The target was the phosphohistidine phosphatase SixA from Cytophagales: MAKTLFLARHAQAMEKQPGETDFDRQLNSKGLQNSTRMGMNFSNKDMQFDIIISSPAERARSTATLIAEQLKYDTSKIHLNPEIYEASVRTLLQVVNQLKDEWNTVLLVAHNPTVSYLAEYLTKWEIGDMTTCGVVQIEFNFDKWSMLSEGTGTFMSYEYPDLLNF

The starting binder was a nanobody of 121 residues: QVQLQESGGGVVGPGGSLRLACAFSGRTRGILASAWFRQTPGEERDFVAAIITGSGYTSYGDFVEGRFTITRDNAKNTVNLQMNFLKPEDTADYYCAAKALTRSGKPEIYWGQGTQVTVSS

Predicted complex (target, then binder):
């Protein structure tokens, strides 16, 4: 059946503190609020993901966890994939190409600029730099993740927490 | 870029109905969300309704109280506002808006010229 990929940039994080690694940077208060808000937005649409996959970096893991909590998705089932952290576009595409074909609707939480480049690569839309906690929805008219490639995705939506603030 | 043209405004009695339409033209592929606002002279624009492209999620201003329905017609590239049980307080200029990606990728807000709705007793 059709595949649907939700590509998310992690929410806003604190600046790196002295002695802290980039990997351990945490969400700031706005990032926590926006992650919860995006989860609530998905919940209000009755969204369900077969799997949530995330970079293990703290800011991405926290974003994924807060979204999952609003969806009542079991947070212990979030897949942490270390290859996503500091991935090239090619590496991030490989992560997506290796998703299990039993999963039809996937949320992937990753980092800029790579997540933005992947969204543009798959859809050929000029999306630009995705905002923190921004999510691009892409549909594919085939049943295998290995077939995702340049321009094969249909851009469906781009949402972020304050999208409806005109 | 994106251009917006409202239509369907007019004069109606209390309790009547009107259907507003907003036609999109130009670079319409990047529209992320559409909305209706209204404004009376000397006041700020009031939020009426919004709809997210793709998902179809909708949001309404409190004063709507279930009387208005926003819809998007992707085939015609329009966003519509069905207004029922109109009250004199609904008299205003109605504006459509779209939040759309630009060539730089950053979203910008585009506004139509407005269409007048008058509810007279």
């Amino acid at each position: 059946m059709a595949k649907t990929l939700f590509l998310a940039r992690h929410a806003q994080a604190m600046e790196k503190q002295p002695g802290e690694t980039d990997f351990d940077r945490q969400l700031n208060s706005k990032g926590l609020q926006n992650s919860t808000r995006m989860g609530m937005n998905f919940s209000n649409k009755d969204m369900q993901f077969d799997i949530i996959i995330s970079s293990p970096a703290e800011r991405a893991r926290s974003t994924a966890t807060l979204i999952a909590e609003q969806l009542k998705y079991d947070t212990s089932k979030i897949h942490l994939n270390p290859e996503i952290y500091e991935a090239s576009v090619r590496t991030l595409l490989q992560v997506v190409n290796q998703l299990k074909d039993e999963w039809n609707t996937v949320l992937l939480v990753a980092h800029n600029p790579t997540v933005s480049y992947l969204a543009e690569y798959l859809t050929k839309w000029e999306i630009g730099d995705m905002t923190t906690c921004g999510v691009v929805q892409i549909e594919f008219n085939f049943d295998k993740w290995s077939m995702l490639s340049e321009g094969t995705g249909t851009f469906m939506s781009y949402e972020y927490p304050d999208l409806l603030n005109f | 870029q994106v251009q917006l043209q409202e239509s369907g405004g007019g004069v109606v009695g209390p309790g009547g109905s009107l259907r507003l339409a907003c036609a999109f033209s130009g670079r319409t592929r990047g529209i992320l969300a559409s909305a209706w606002f209204r404004q009376t002279p000397g006041e700020e624009r009031d939020f009426v309704a919004a709809i997210i492209t793709g998902s179809g999620y909708t949001s309404y201003g409190d004063f709507v109280e279930g009387r208005f329905t926003i819809t998007r017609d992707n085939a015609k590239n329009t966003v519509n506002l069905q207004m029922n049980f109109l009250k004199p307080e609904d008299t205003a200029d109605y504006y459509c808006a779209a939040k759309a990606l630009t060539r730089s990728g950053k979203p910008e807000i585009y506004w139509g010229q407005g269409t007048q709705v008058t509810v007279s007793s």

Residues are numbered sequentially along each chain, not by an antibody scheme. All structures and binding outcomes here were computed, and none was measured.

The site lay mainly along the target's C-terminal stretch, from a strand carrying Phe155, Tyr158 and Glu159 into a tail carrying Tyr160, Leu163, Leu164 and Phe166. It was flanked by the target's Trp125 loop and a helix bearing Asn41 and Lys45. At the start, the nanobody's Ala33, Ala35, Phe37, Ala97, Lys99 and Ile109 surrounded the terminal Phe166.

## Candidate 1: T53M

The T53M variant was predicted to keep about the same affinity as the starting design. The binder's Thr53, in CDR2, only grazed the target's Met156 and Ser157, and the longer methionine found no lasting contact. Little seemed to depend on this side chain, and threonine stayed.

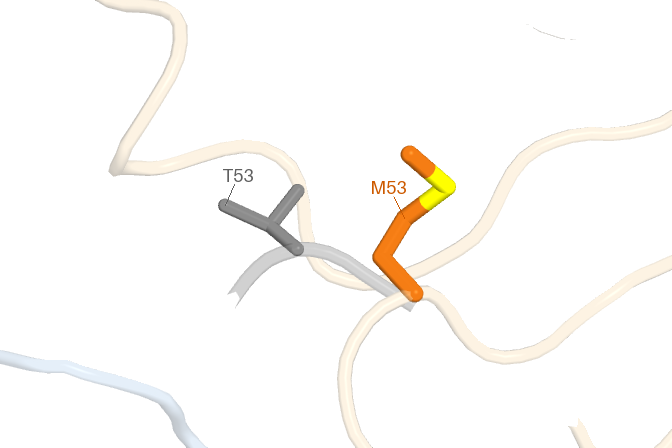
T53M, with no target residue near enough to draw; in the close-ups the old side chain is gray, the new one orange and target residues blue. Throughout, dashed lines are the polar contacts of just the one model drawn; some don't hold up in repeat predictions, and the text doesn't count them.

## Candidate 2: L32F+L101F

With L32F+L101F, predicted binding came out weaker than for the starting design. In CDR1, Phe32 kept the leucine's contacts with the target's Tyr158 and Leu163 and added Tyr160. In CDR3, Phe101 spread from the target's Tyr158 to Trp125, Glu126, Ile127 and Phe155. The binder's Lys99 gained a hydrogen bond to the target's Tyr160, but its Ala33 lost Phe166. The bulkier rings may have shifted the tail's seating, though neither could be blamed alone. Both leucines stayed.

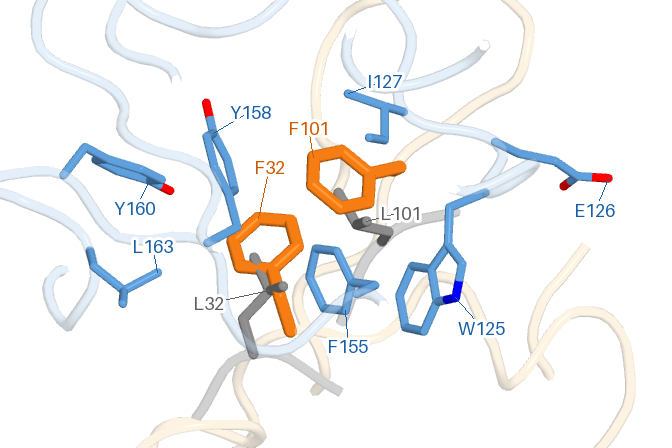
L32F+L101F with the target's Trp125, Glu126, Ile127, Phe155, Tyr158, Tyr160 and Leu163.

## Candidate 3: R29Q+Y57T

When the binder took on R29Q+Y57T, the result was a predicted improvement in binding. In CDR1, Gln29 lay against the target's Trp125, as arginine had, and added a hydrogen bond to the backbone of Phe155. In CDR2, Tyr57 had rested on the target's Lys45 and Leu164, whereas threonine just brushed Asn41 and Leu164. The binder's Ala50 also reached the target's Phe166. The new hydrogen bond was a plausible contributor, but the swaps came together, and both were carried forward.

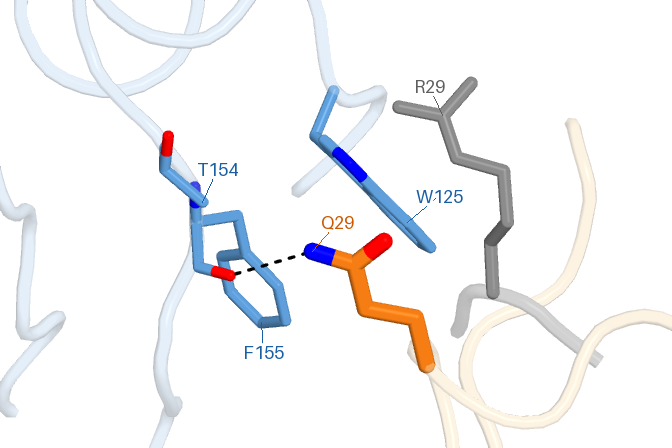
R29Q with the target's Trp125, Thr154 and Phe155.

## Candidate 4: A33N

Introduced into the best design so far, A33N produced a large loss in predicted binding. The CDR1 asparagine kept alanine's contacts with the target's Leu163 and Phe166 and hydrogen-bonded to the Leu163 backbone. However, the binder's Lys99 lost its own bond to that backbone, and Leu101 left the target's Trp125, although Ser59 gained Leu164. A larger, polar group probably crowded this greasy spot and displaced an existing partner. Alanine stayed.

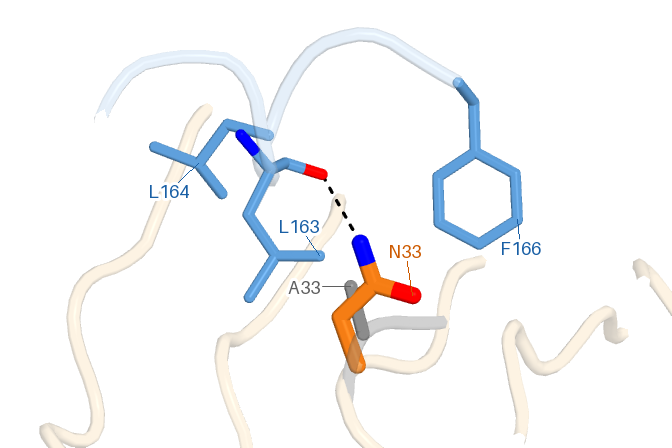
A33N with the target's Leu163, Leu164 and Phe166.

## Candidate 5: I109V

Trimming CDR3 with I109V lowered the predicted affinity. Valine still met the target's Phe166, as isoleucine had, and the binder's Leu101 picked up the target's Tyr158. The contacts showed no obvious loss, but valine is one carbon shorter and may have enclosed the ring less snugly. Isoleucine was retained.

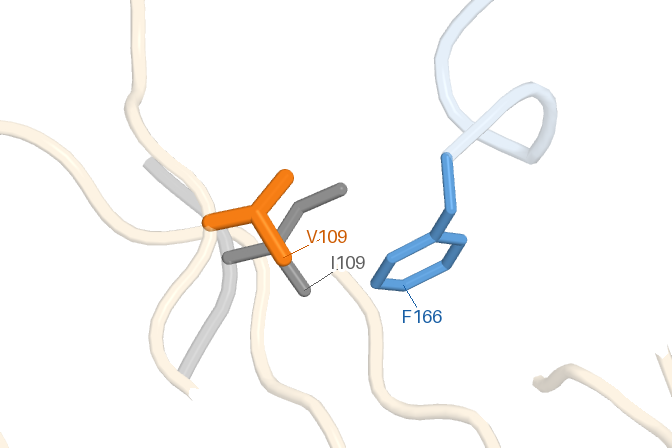
I109V with the target's Phe166.

## Candidate 6: Q29E

The Q29E variant lost affinity in the prediction, relative to the best design so far. Glutamate remained against the target's Trp125, but the hydrogen bond to the Phe155 backbone disappeared. The two side chains have nearly the same shape, yet only glutamine's amide can donate a hydrogen bond to a backbone carbonyl. That, perhaps with the added negative charge, likely explained the loss, and Gln29 stayed.

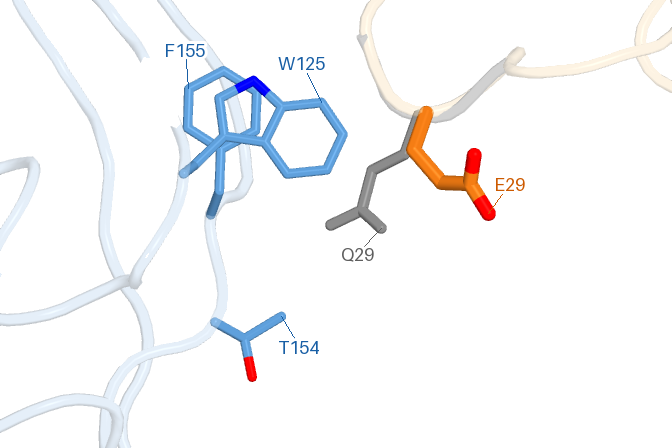
Q29E with the target's Trp125, Thr154 and Phe155.

## Candidate 7: A35S+P107L

With A35S+P107L, modelled binding came out far weaker than for the best design so far. Ser35 in CDR1 still touched the target's Phe166, and Leu107 in CDR3 leaned on the target's Tyr160, which proline had only skimmed. The binder's Leu101 lost the target's Phe155. Burying a hydroxyl beside an aromatic ring could have been costly, as could the bulkier leucine, and the pairing left this unresolved. Neither was kept.

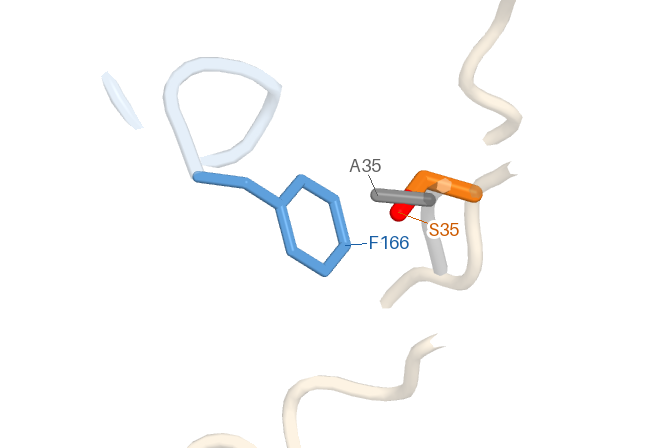
A35S with the target's Phe166.

## Candidate 8: T57N

When the binder took on T57N, predicted binding was essentially unchanged. Asparagine replaced threonine's faint contacts with the target's Asn41 and Leu164 with a hydrogen bond to Asn41. At the rim of an interface, such a bond competes with water and may be worth little. Threonine stayed.

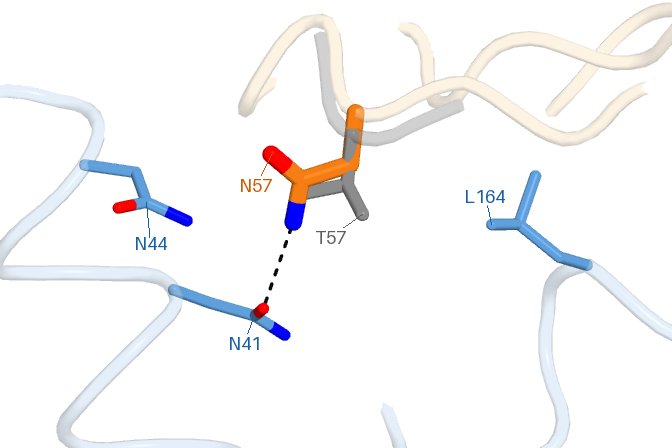
T57N with the target's Asn41, Asn44 and Leu164.

## Candidate 9: L101M+P107A

Introduced into the best design so far, L101M+P107A produced a loss in predicted binding. The binder's Leu101 had sat against the target's Trp125 and Phe155, while methionine reached Ile127 instead. Ala107, like proline, hardly met the target's Tyr160, and the binder's Lys99 gained a hydrogen bond to the target's Asp162 backbone. Giving up the aromatic contacts was a plausible cost, though the alanine could also have mattered. Both swaps were dropped.

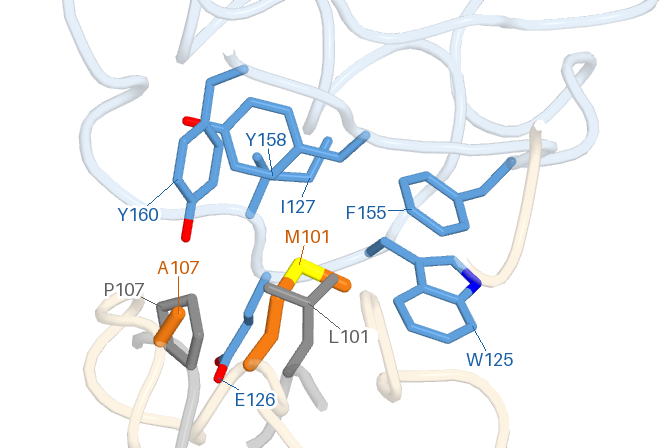
L101M+P107A with the target's Trp125, Glu126, Ile127, Phe155, Tyr158 and Tyr160.

## Candidate 10: G54P

Placing G54P in CDR2 lowered the predicted affinity. Glycine had been in marginal contact with the target's Lys45, Ser157 and Glu159, and proline settled against Met156 and Ser157. Next door, the binder's Ser55 lost its backbone hydrogen bond to the target's Glu159. Proline's ring restricts the backbone and probably bent the loop away from that bond, so glycine stayed.

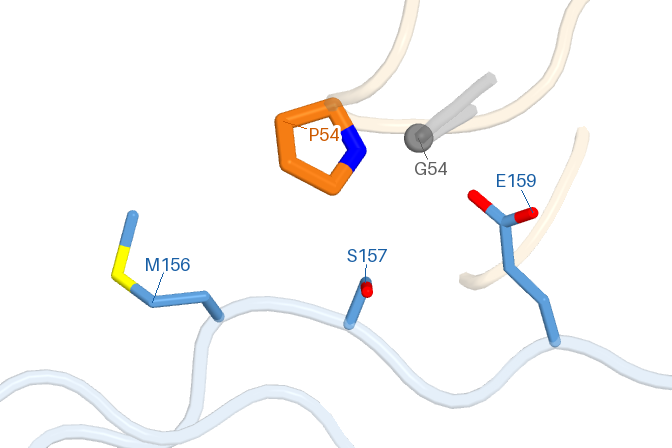
G54P with the target's Met156, Ser157 and Glu159.

## Candidate 11: P107V

The P107V variant gained predicted affinity over the best design so far and was carried forward. Valine was as loosely in touch with the target's Tyr160 as proline had been. The binder's Lys99 gained a hydrogen bond to the target's Asp162 backbone, but that bond had also appeared in the weaker L101M+P107A. The contacts therefore did not explain the gain; a subtle change in CDR3 shape was one possibility.

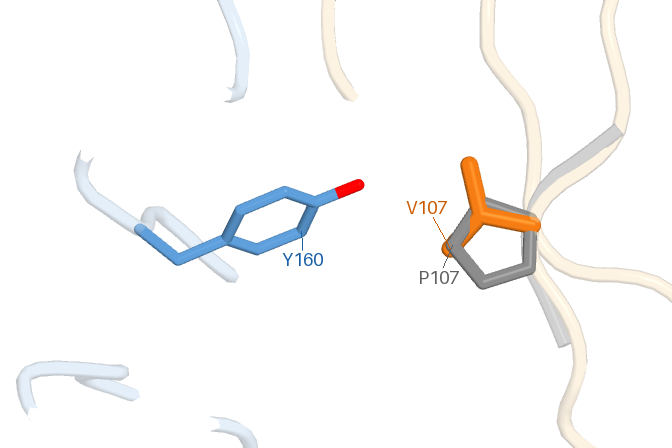
P107V with the target's Tyr160.

## Candidate 12: L32F+S55G

With L32F+S55G, computed binding came out far weaker than for the new best design. The binder's Leu32 had nestled among the target's Phe155, Tyr158 and Leu163, whereas phenylalanine met only Tyr158 and Tyr160. In CDR2, Gly55 gave up serine's contact with the target's Lys45 and its backbone hydrogen bond to Glu159. The binder's Arg27, Ala33 and Ile52 lost the target's Trp125, Leu163 and Glu159, respectively, while Ala50 gained Leu164. Both loops seemed to have loosened, so either swap could have been responsible. Neither was kept.

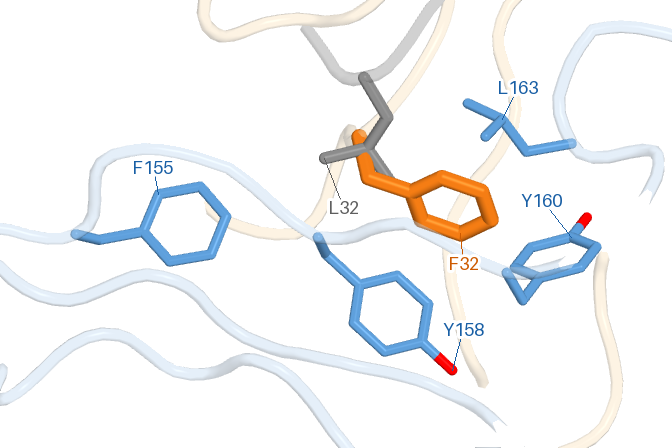
L32F with the target's Phe155, Tyr158, Tyr160 and Leu163.

## Candidate 13: L32S

When the binder took on L32S, the result was a large predicted loss of binding. Serine hydrogen-bonded to the target's Tyr158 backbone and still touched Leu163, but no longer lay against the Phe155 and Tyr158 rings. The binder's Arg27 lost its salt bridge to the target's Glu126, while Thr57 gained a hydrogen bond to the target's Asn44 and Val107 closed on Tyr160. This hydrophobic patch apparently needed filling, which a small polar residue could not do. Leucine stayed.

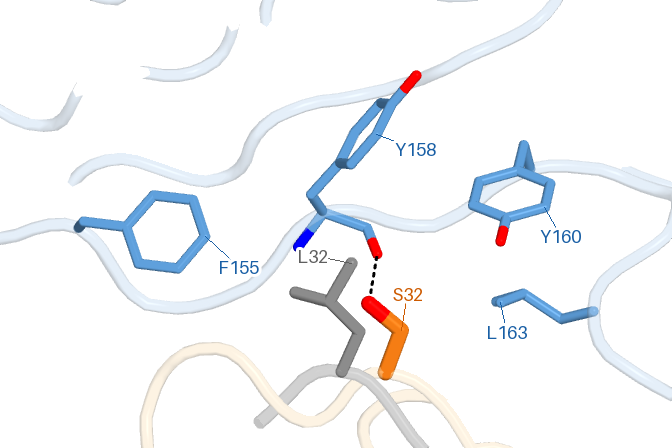
L32S with the target's Phe155, Tyr158, Tyr160 and Leu163.

## Candidate 14: Q29N+A35P

Introduced into the best design so far, Q29N+A35P produced a steep fall in predicted binding. Asn29 still touched the target's Trp125 but, being shorter, apparently could not bond to the Phe155 backbone. Pro35 kept contact with the target's Phe166, yet the binder's Ala33 and Ala97 lost that ring as framework Phe47 gained it. The binder's Arg27 also lost its salt bridge to Glu126. Proline may have distorted the pocket, though its share could not be separated. Both swaps were dropped.

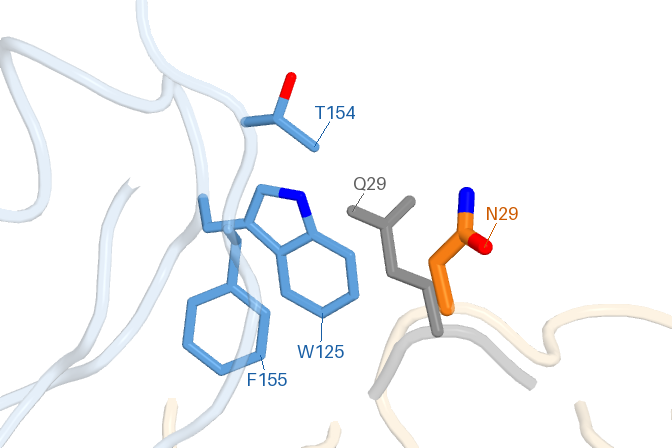
Q29N with the target's Trp125, Thr154 and Phe155.

## Candidate 15: I52T

Making I52T in CDR2 raised the predicted affinity, and the swap was kept. Threonine preserved isoleucine's contacts with the target's Glu159, Leu163 and Leu164 and added a hydrogen bond to Glu159. Its methyl and hydroxyl seemed well matched to a spot where leucines adjoin a carboxylate. The binder's Ala50 gained the target's Leu164, and Thr57 hydrogen-bonded to Asn41. These gains apparently outweighed losing Arg27's salt bridge to the target's Glu126 and Lys99's bond to the Asp162 backbone.

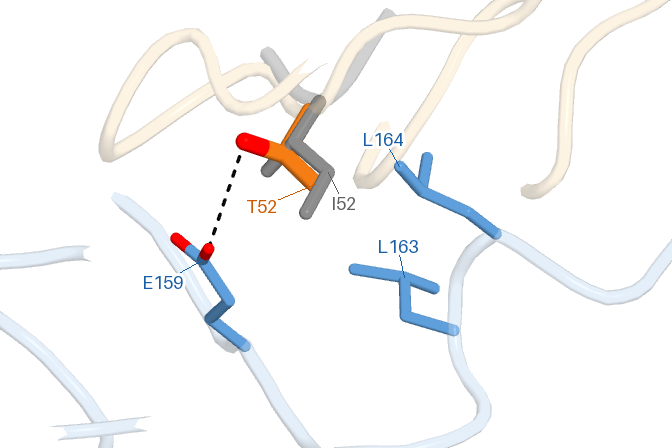
I52T with the target's Glu159, Leu163 and Leu164.

## What the target wants

The best design overall carried R29Q+I52T+Y57T+P107V and was predicted to bind far better than the start, with a confidently modelled interface.

Its sequence was: QVQLQESGGGVVGPGGSLRLACAFSGRTQGILASAWFRQTPGEERDFVAAITTGSGTTSYGDFVEGRFTITRDNAKNTVNLQMNFLKPEDTADYYCAAKALTRSGKVEIYWGQGTQVTVSS

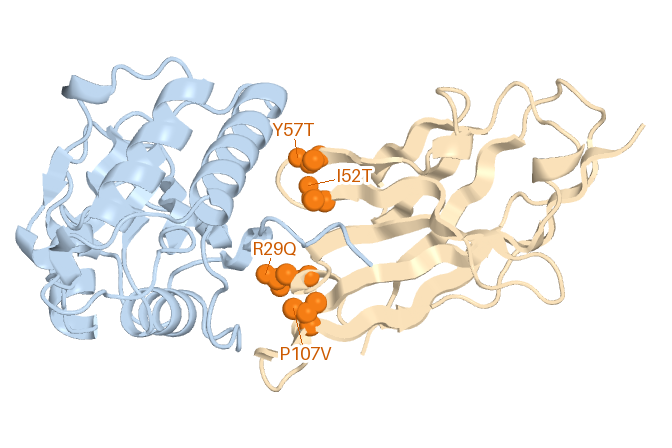
The final complex, with the target pale blue, the binder pale orange and side chains that differ from the start as orange spheres.

The predictions favored a close-fitting, nonpolar pocket for the target's Phe166, with the binder's alanines at 33 and 35, isoleucine at 109, and Phe37, Ala50 and Ala97 completing the lining. They favored leucine at binder position 32, against the target's Phe155, Tyr158 and Leu163, and at 101, against Trp125, Ile127 and Phe155.

Around that core, they favored well-placed hydrogen bonds: from the binder's Gln29 to the target's Phe155 backbone, from Thr52 and Ser55 to Glu159, and from Lys99 to the Leu163 and Asn165 backbone. Valine was preferred at binder position 107 for unclear reasons, while 53 and 57 tolerated the single swaps tried.

The changes to avoid were a polar residue at 32 or 33, a shorter one at 109, an acid at 29 and proline at 54. Phenylalanine at 32, and the replacements at 35, 55 and 101, fared poorly but were tried only in pairs. Throughout, a new contact counted for little in the predictions when it displaced ones already holding the site.